Fitting an antibody to a DUF3791 domain

How does an antibody cover exposed tyrosines and aliphatic side chains while accommodating the charges around them? That is the problem posed by a mostly helical site on a DUF3791 domain-containing protein from Bacillota. All structures and outcomes here are computed predictions, and real binding may differ.

Target: METLNYNFTDSQKESCAVSLMRDAVEELSLREGISYEDALLRFTSSKVYEALFDYDTGIWRESPDYLLNLYDYCIS

Starting antibody Fv: VH: QVQLVQSGAEVKKPGASVKVSCKAFGYTFTDYVIHWVRQAPGQGLEWVGWIAMGVNLSNYAQKFQGRVTMTRDTSISTAYMELSRLRSDDTAVYYCARVPLSKRAPKGFVYWGQGTMVTVSS VL: DIQMTQSPSSVSASVGDRVTIACRASQSIGNNLNWYQQRPGKAPQLLIYAASKLGSGVPSRFSGSGSGTDFTLTINSLQPEDFATYYCQQAYGDSATFGGGTKLEIK

Predicted starting complex, target first:
């Protein structure tokens, strides 16, 4: 459980955010039965996409399931 | 049992600001959002906005954009709503309501605070 | 913002009556509609979610129907505790607009 404490760089935060988005969009694609490209378009058109890459929101630290929950909450 | 307890009644003059608090008690396994809803005397319910408790994200009704700020202090499970440049028509009971952040949960407001009366008068 | 229109604004009825309340959204909201009951001096309580699903502990005399833009709350065999104000509320997207309310009064 205990880990080394690090200050994350913007590059590290970006890497986390991109990985998180990829995993959530893949789940969205499978869940909705649409192409990855169509799921990506839906996600990147959403308010949650902008929030994910605003690192002060803290969303980049969360799980793909959390991100998708947040996406679903915001679009319906 | 989940319980939401709000701060006490406020009396303000036009032009001032008010900050209402909403503290959550009880056992919770999920992250959640707090909605704020107001009700002027003898009037219907009016949605003000919401704030997520787990991440720093909020959304405000267009009518309140620029006058409302929602914040939270997760260490004491408390959400805040601050409304600035108060007018007499901001006189209302202000409610908070908790909604689980879940992809399967409906967005119904099950848990409500007791309400906070804010009176704006000259 | 999505506009929610409720009708009627008030209803007079007797214990045992059947009452129907309508709610219309300004655009399609699918089944993303909730109904609330509010007694004087109290916070609202959830009755119906997802247009037709009963909230926890809500008596079966309450039912909801509709989808898209037109929704209905029905109360079968009114009880004395049902005299209150009822609100519909859209839960579409990241906002939550309420209808104007329907006051149910004893005849």
């Amino acid at each position: 459980m205990e880990t080394l404490n690090y200050n994350f760089t913007d590059s590290q935060k970006e890497s986390c955010a991109v990985s998180l988005m990829r995993d959530a969009v893949e789940e969205l694609s499978l869940r909705e039965g649409i192409s990855y490209e169509d799921a990506l378009l839906r996600f990147t058109s959403s308010k949650v996409y902008e929030a994910l890459f605003d690192y002060d929101t803290g969303i980049w630290r969360e799980s793909p399931d959390y991100l998708l929950n947040l996406y679903d909450y915001c679009i319906s | 049992q989940v319980q939401l307890v709000q701060s006490g009644a406020e009396v303000k003059k036009p032009g001032a600001s008010v900050k209402v608090s909403c503290k959550a008690f009880g056992y919770t396994f999920t992250d959640y959002v707090i909605h704020w809803v107001r009700q002027a005397p003898g009037q219907g319910l009016e949605w003000v906005g919401w704030i997520a408790m787990g991440v720093n994200l909020s959304n405000y009704a267009q009518k309140f954009q620029g006058r409302v700020t929602m914040t939270r202090d997760t260490s004491i499970s408390t959400a805040y709503m601050e409304l600035s440049r108060l007018r007499s028509d901001d006189t209302a009971v202000y409610y908070c309501a908790r909604v689980p952040l879940s992809k399967r949960a409906p967005k119904g407001f099950v848990y409500w605070g007791q309400g906070t009366m804010v009176t704006v008068s000259s | 913002d999505i506009q929610m229109t409720q009708s009627p604004s008030s209803v007079s009825a007797s214990v045992g009556d059947r009452v129907t309340i309508a709610c219309r959204a300004s655009q399609s909201i699918g089944n993303n509609l909730n109904w609330y009951q509010q007694r004087p001096g109290k916070a609202p309580q959830l009755l119906i979610y997802a247009a037709s699903k009963l909230g926890s502990g809500v008596p079966s005399r309450f039912s909801g129907s509709g989808s898209g833009t037109d929704f209905t709350l029905t109360i079968n065999s009114l009880q004395p505790e049902d005299f209150a104000t009822y609100y519909c509320q859209q839960a579409y997207g990241d906002s939550a607009t309420f209808g104007g309310g329907t006051k149910l009064e004893i005849k």

H: and L: mark the antibody's heavy and light chains, and target residues have no prefix. Numbering is sequential along each chain.

Step 1. H:H35 hydrogen-bonds to Y73, H:L57 rests on A51 and L70, H:L101 covers Y66, N69, L70 and Y73, and H:S102 grazes N69. In which direction does H:H35Y + H:L57Q + H:L101Q + H:S102G push binding?

Prediction: Sharply downward from the start, with no reliable pose. Making two leucines polar may cost hydrophobic contact, though no single edit can be blamed.

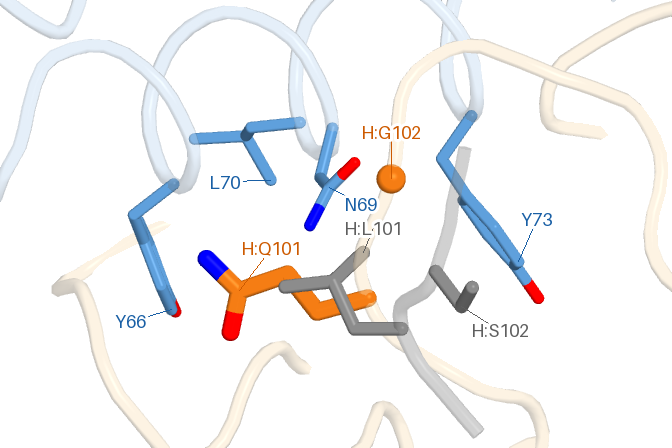
H:L101Q + H:S102G overlaid on the earlier pose near Y66, N69, L70 and Y73, with old side chains gray, new ones orange and target residues blue. Each close-up shows one of several predicted models, with close polar atoms joined by dashes; the description keeps to bonds found in a majority of the models.

Step 2. H:K103 forms a salt bridge with D65, and meets N69 through packing and a backbone hydrogen bond. Does H:K103L bind more tightly or more loosely than the starting design?

Prediction: More loosely. The pose is uncertain, but leucine may be ill suited to these polar neighbours.

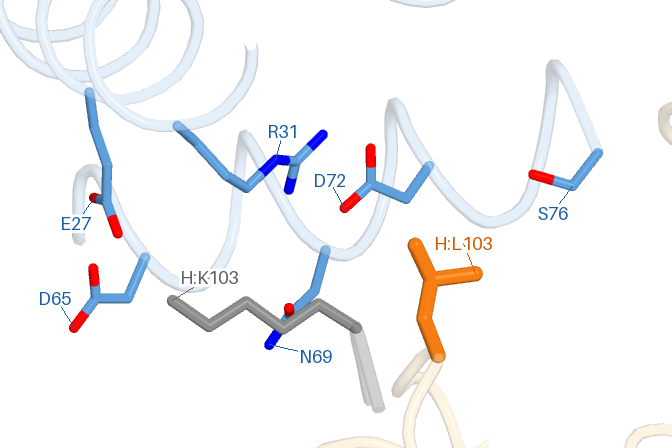
H:K103L with R31, D65, N69 and D72.

Step 3. Could H:K103N, replacing that same lysine beside D65 and N69, weaken the interaction?

Prediction: Unlikely; it should stay similar. Asparagine loses the salt bridge, keeps the backbone bond to N69 and leans on D72, suggesting that polarity matters more here than charge. The lysine stays.

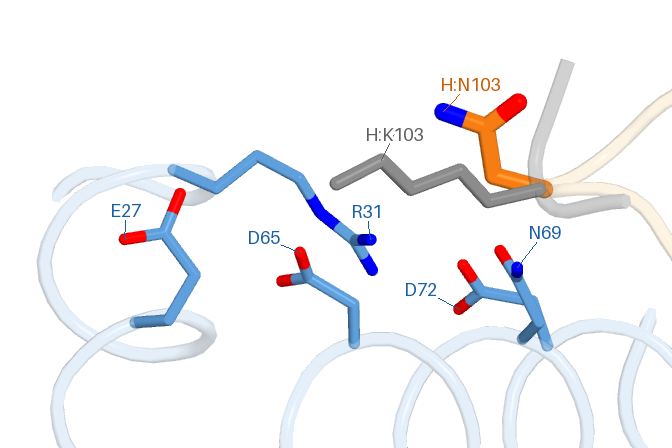
H:K103N with D65, N69 and D72.

Step 4. In CDR-H2, H:G54 brushes E62 and Y66, H:V55 contacts both of them and I59, H:N56 pairs backbones with T57, and H:L57 touches A51 and L70. Does H:G54N + H:V55E + H:N56P + H:L57P leave binding intact?

Prediction: No, it impairs binding severely, leaving no credible pose. Consecutive prolines may distort the loop, and glutamate may repel E62.

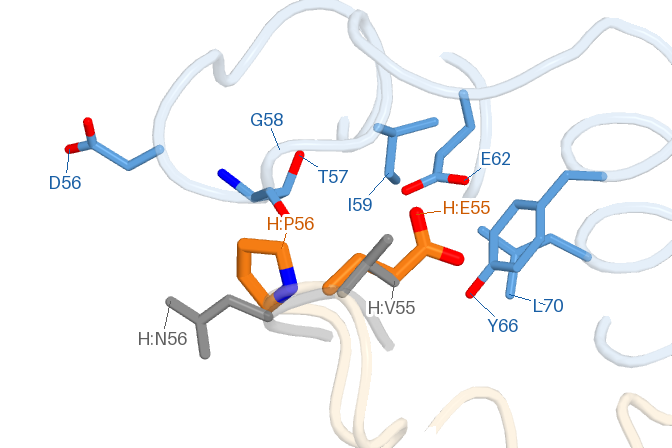
H:V55E + H:N56P overlaid on the earlier pose near T57, I59, E62 and Y66.

Step 5. L:D94 makes a salt bridge with K47 and touches C74. Which way does L:D94G push binding?

Prediction: Nowhere much, so aspartate stays. Glycine gains a backbone hydrogen bond with Y73, perhaps offsetting the loss of the salt bridge and of the contacts from H:V99 and H:K107 to Y73.

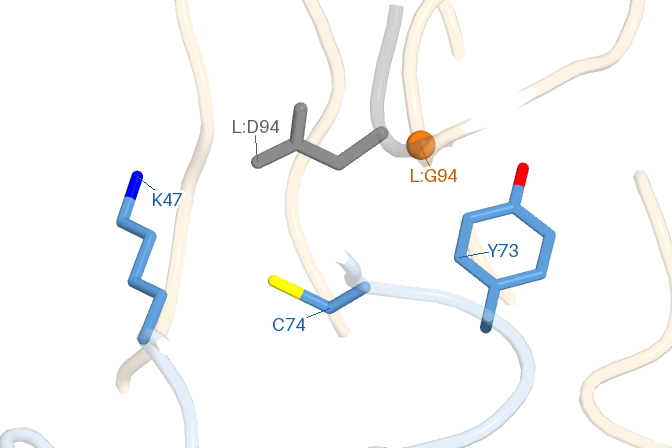
L:D94G with K47, Y73 and C74.

Step 6. H:V55 nestles against I59, E62 and Y66. Would H:V55D tighten or loosen the hold?

Prediction: Loosen it greatly, with no dependable pose. Aspartate probably pays to shed water beside I59 and Y66, only to face the like charge of E62.

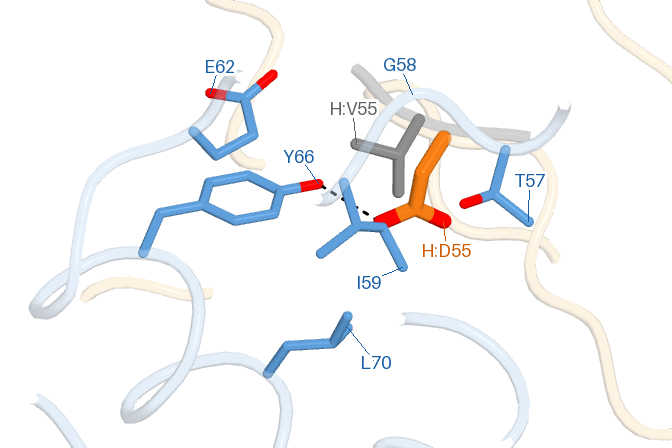
H:V55D with I59, E62 and Y66.

Step 7. Could H:V55H, set against the same I59, E62 and Y66, weaken the interaction?

Prediction: Yes, likely by a lot, and the pose is unresolved. Histidine brings no negative charge, so this spot seems to reject bulk or polarity too.

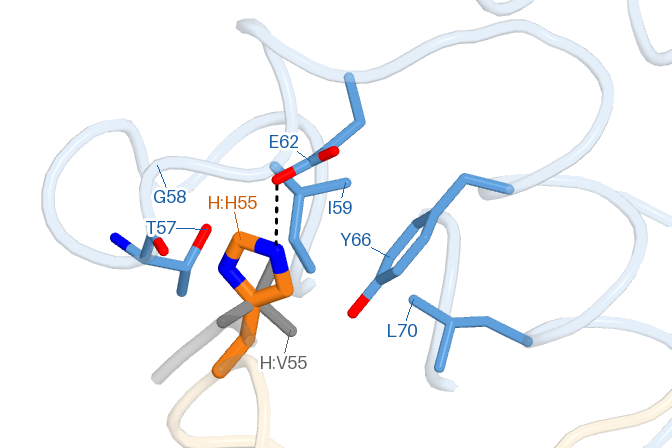
H:V55H with I59, E62 and Y66.

Step 8. H:V99, in CDR-H3, lies against Y73. Does H:V99T leave binding intact?

Prediction: Yes, and it improves it, giving the best design so far. Threonine has roughly valine's shape and hydrogen-bonds to Y73, while H:K103 gains contact with D72. Either may help in this setting.

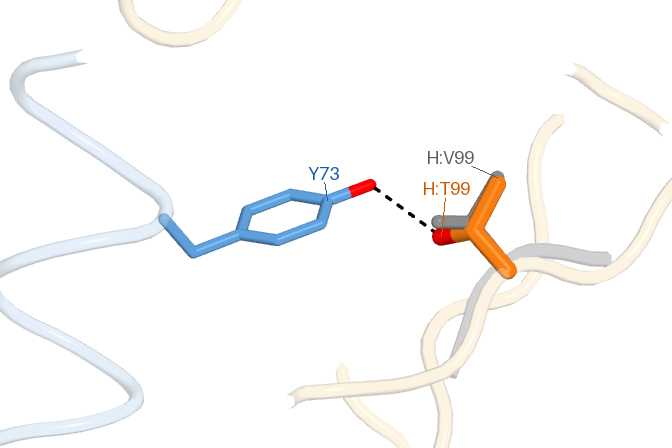
H:V99T with Y73.

Step 9. H:D31 touches Y66, H:N56 pairs with T57, H:S102 skims N69, and H:K107 lies along Y73, bonding to its backbone. Where does H:D31M + H:N56Y + H:S102I + H:K107I take binding?

Prediction: Far downward, without a trustworthy pose. Isoleucine cannot supply lysine's side-chain hydrogen bond, one possible cause among several.

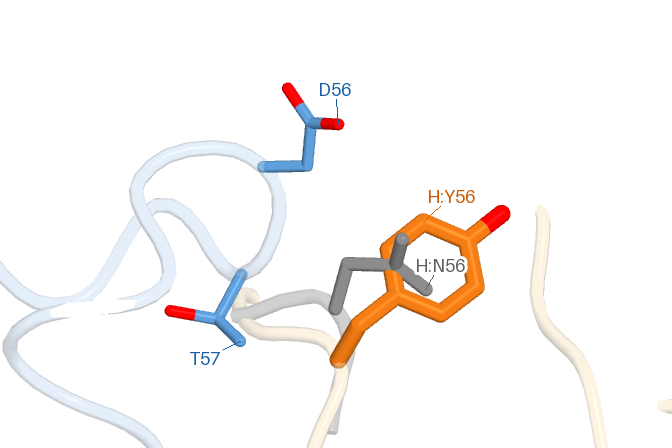
H:N56Y with D56 and T57.

Step 10. H:D31 meets Y66, H:L57 meets L70, and H:V33 and H:K107 both meet Y73. Does H:D31A + H:V33F + H:L57Y + H:K107Y bind more tightly or more loosely than the best design so far?

Prediction: More loosely. The rings all find partners: H:F33 has L70 and Y73, H:Y57 has A51, I59 and L70, and H:Y107 has Y73. But H:A31 leaves Y66, the lysine's hydrogen bond disappears, and H:L101 loses L70 and Y73. New bulk may be displacing useful packing.

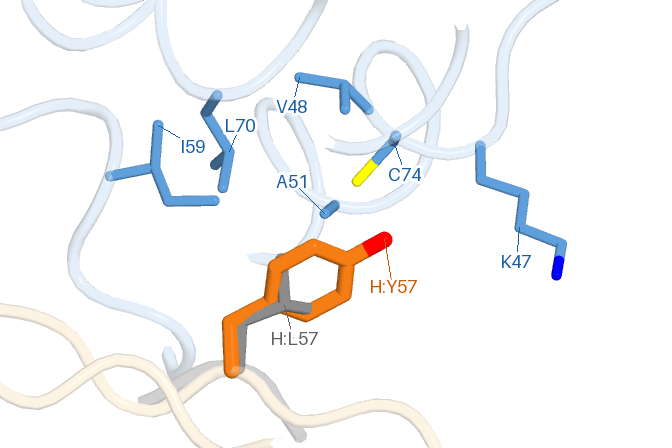
H:L57Y with A51, I59 and L70.

Step 11. H:V33, in CDR-H1, rests against Y73. Could H:V33P weaken the interaction?

Prediction: Yes, likely severely, and no clear pose emerges. Proline is also nonpolar, so its constrained backbone and missing amide hydrogen are the probable trouble.

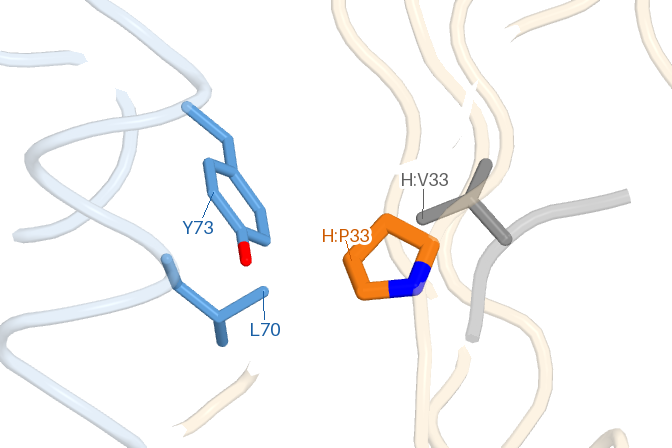
H:V33P with L70 and Y73.

Step 12. H:V33 touches Y73, H:A52 has no stable partner, H:N59 hydrogen-bonds to K47, and H:K103 rests on D72 near the like-charged R31. Does binding survive H:V33W + H:A52L + H:N59F + H:K103N intact?

Prediction: No, it suffers badly, and the pose is in doubt. Since H:K103N alone is tolerated in step 3, suspicion falls on crowding by the three larger side chains.

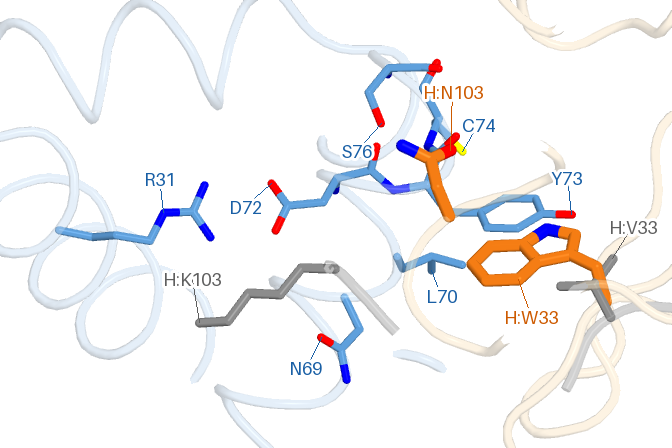
H:K103N + H:V33W overlaid on the earlier pose near R31, L70, D72 and Y73.

Step 13. H:L57 currently touches L70. In which direction does H:L57F push binding?

Prediction: Strongly upward, and this becomes the best design so far. Phenylalanine spans K47, V48, A51, L70 and C74, and L:D94 gains a backbone hydrogen bond with C74. The ring plausibly fills a hydrophobic patch that leucine only partly covers.

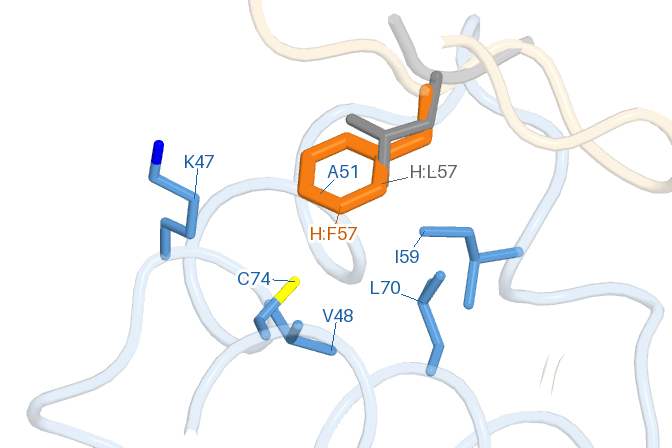
H:L57F with K47, V48, A51, L70 and C74.

Step 14. H:T99 hydrogen-bonds to Y73. Is binding tighter or looser with H:T99V?

Prediction: Neither; it is about the same, so threonine stays. Valine settles against Y73, and L:G93 gains a backbone bond with S76. Threonine's advantage apparently depends on the surrounding design.

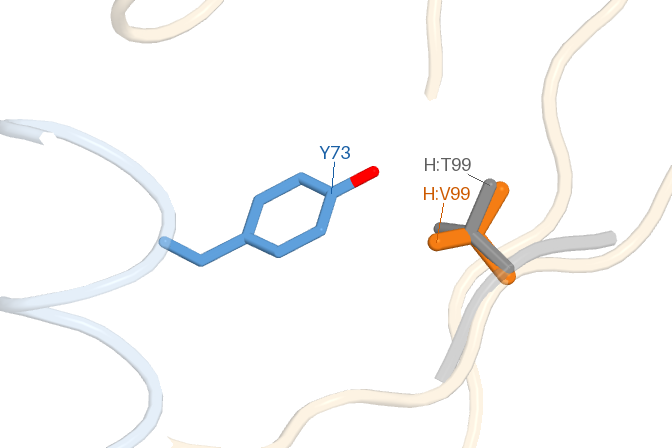
H:T99V with Y73.

Step 15. H:H35 bonds to Y73, H:W50 covers Y73 and C74, H:F57 occupies the patch around A51 and L70, and L:D94 engages K47 and C74. Could H:H35F + H:W50M + H:F57V + L:D94R weaken the interaction?

Prediction: Yes, drastically, with no convincing pose. A forfeited hydrogen bond, reduced aromatic packing and a positive charge near K47 could all contribute.

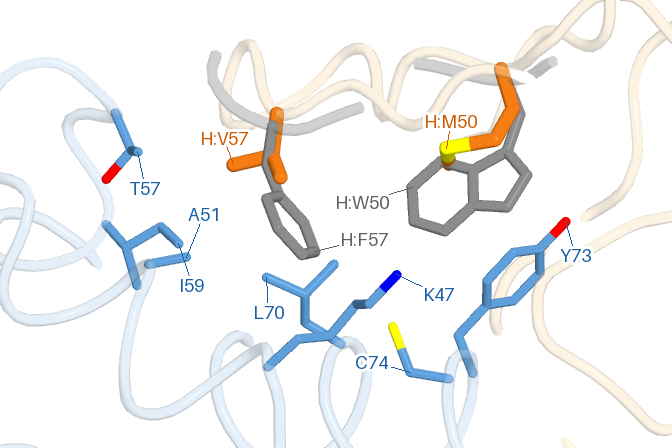
H:F57V + H:W50M overlaid on the earlier pose near A51, L70, Y73 and C74.

Step 16. H:M53 and L:G30 make no lasting target contact, H:T99 bonds to Y73, and H:S102 grazes N69 and Y73. Does H:M53G + H:T99V + H:S102Y + L:G30S leave binding intact?

Prediction: Yes, and it improves it, so all four edits are kept. H:V99 rests on Y73, H:Y102 just brushes N69, and H:G53 and L:S30 remain without steady partners. Elsewhere, H:F57 reaches I59, and H:R104 forms a salt bridge with E32 and replaces H:K103 against D72. The edited residues' own contacts do not explain the gain; the loops may have shifted.

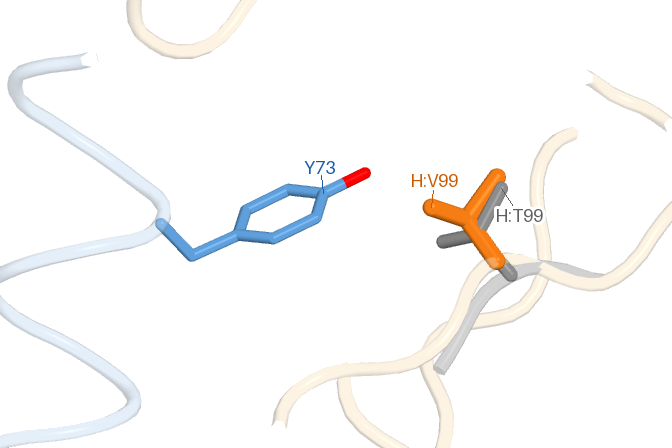
H:T99V with Y73.

This is the best design overall, predicted to bind far better than the start, from which it differs by H:M53G + H:L57F + H:S102Y + L:G30S.

Final design: VH: QVQLVQSGAEVKKPGASVKVSCKAFGYTFTDYVIHWVRQAPGQGLEWVGWIAGGVNFSNYAQKFQGRVTMTRDTSISTAYMELSRLRSDDTAVYYCARVPLYKRAPKGFVYWGQGTMVTVSS VL: DIQMTQSPSSVSASVGDRVTIACRASQSISNNLNWYQQRPGKAPQLLIYAASKLGSGVPSRFSGSGSGTDFTLTINSLQPEDFATYYCQQAYGDSATFGGGTKLEIK

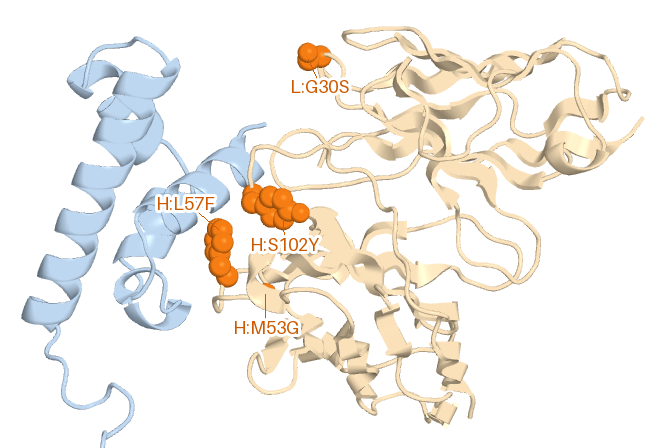
The final complex, with the target pale blue, the binder pale orange and side chains that differ from the start as orange spheres.

So what does this target want? The predictions favor a hydrophobic centre: phenylalanine at H:57 over V48, A51, I59, L70 and C74, compact valine at H:55 beside I59 and Y66, and leucine at H:101 along the helix bearing Y73. Around Y73, the favored designs retain packing from H:V33 and H:W50 and hydrogen bonds from H:H35 and H:K107, with valine or threonine at H:99. Support for H:35, H:50, H:101 and H:107 is less direct, since they change only in combination.

At the rim, the predictions favor polar partners: lysine or asparagine at H:103, H:R104 near E32, and backbone pairing from H:N56 to T57 and from CDR-L3 to C74 and S76. The salt bridges from H:K103 and L:D94 each appear dispensable. The predictions argue against aspartate or histidine at H:55, proline at H:33, leucine at H:103, and crowding several bulky residues into the interface at once.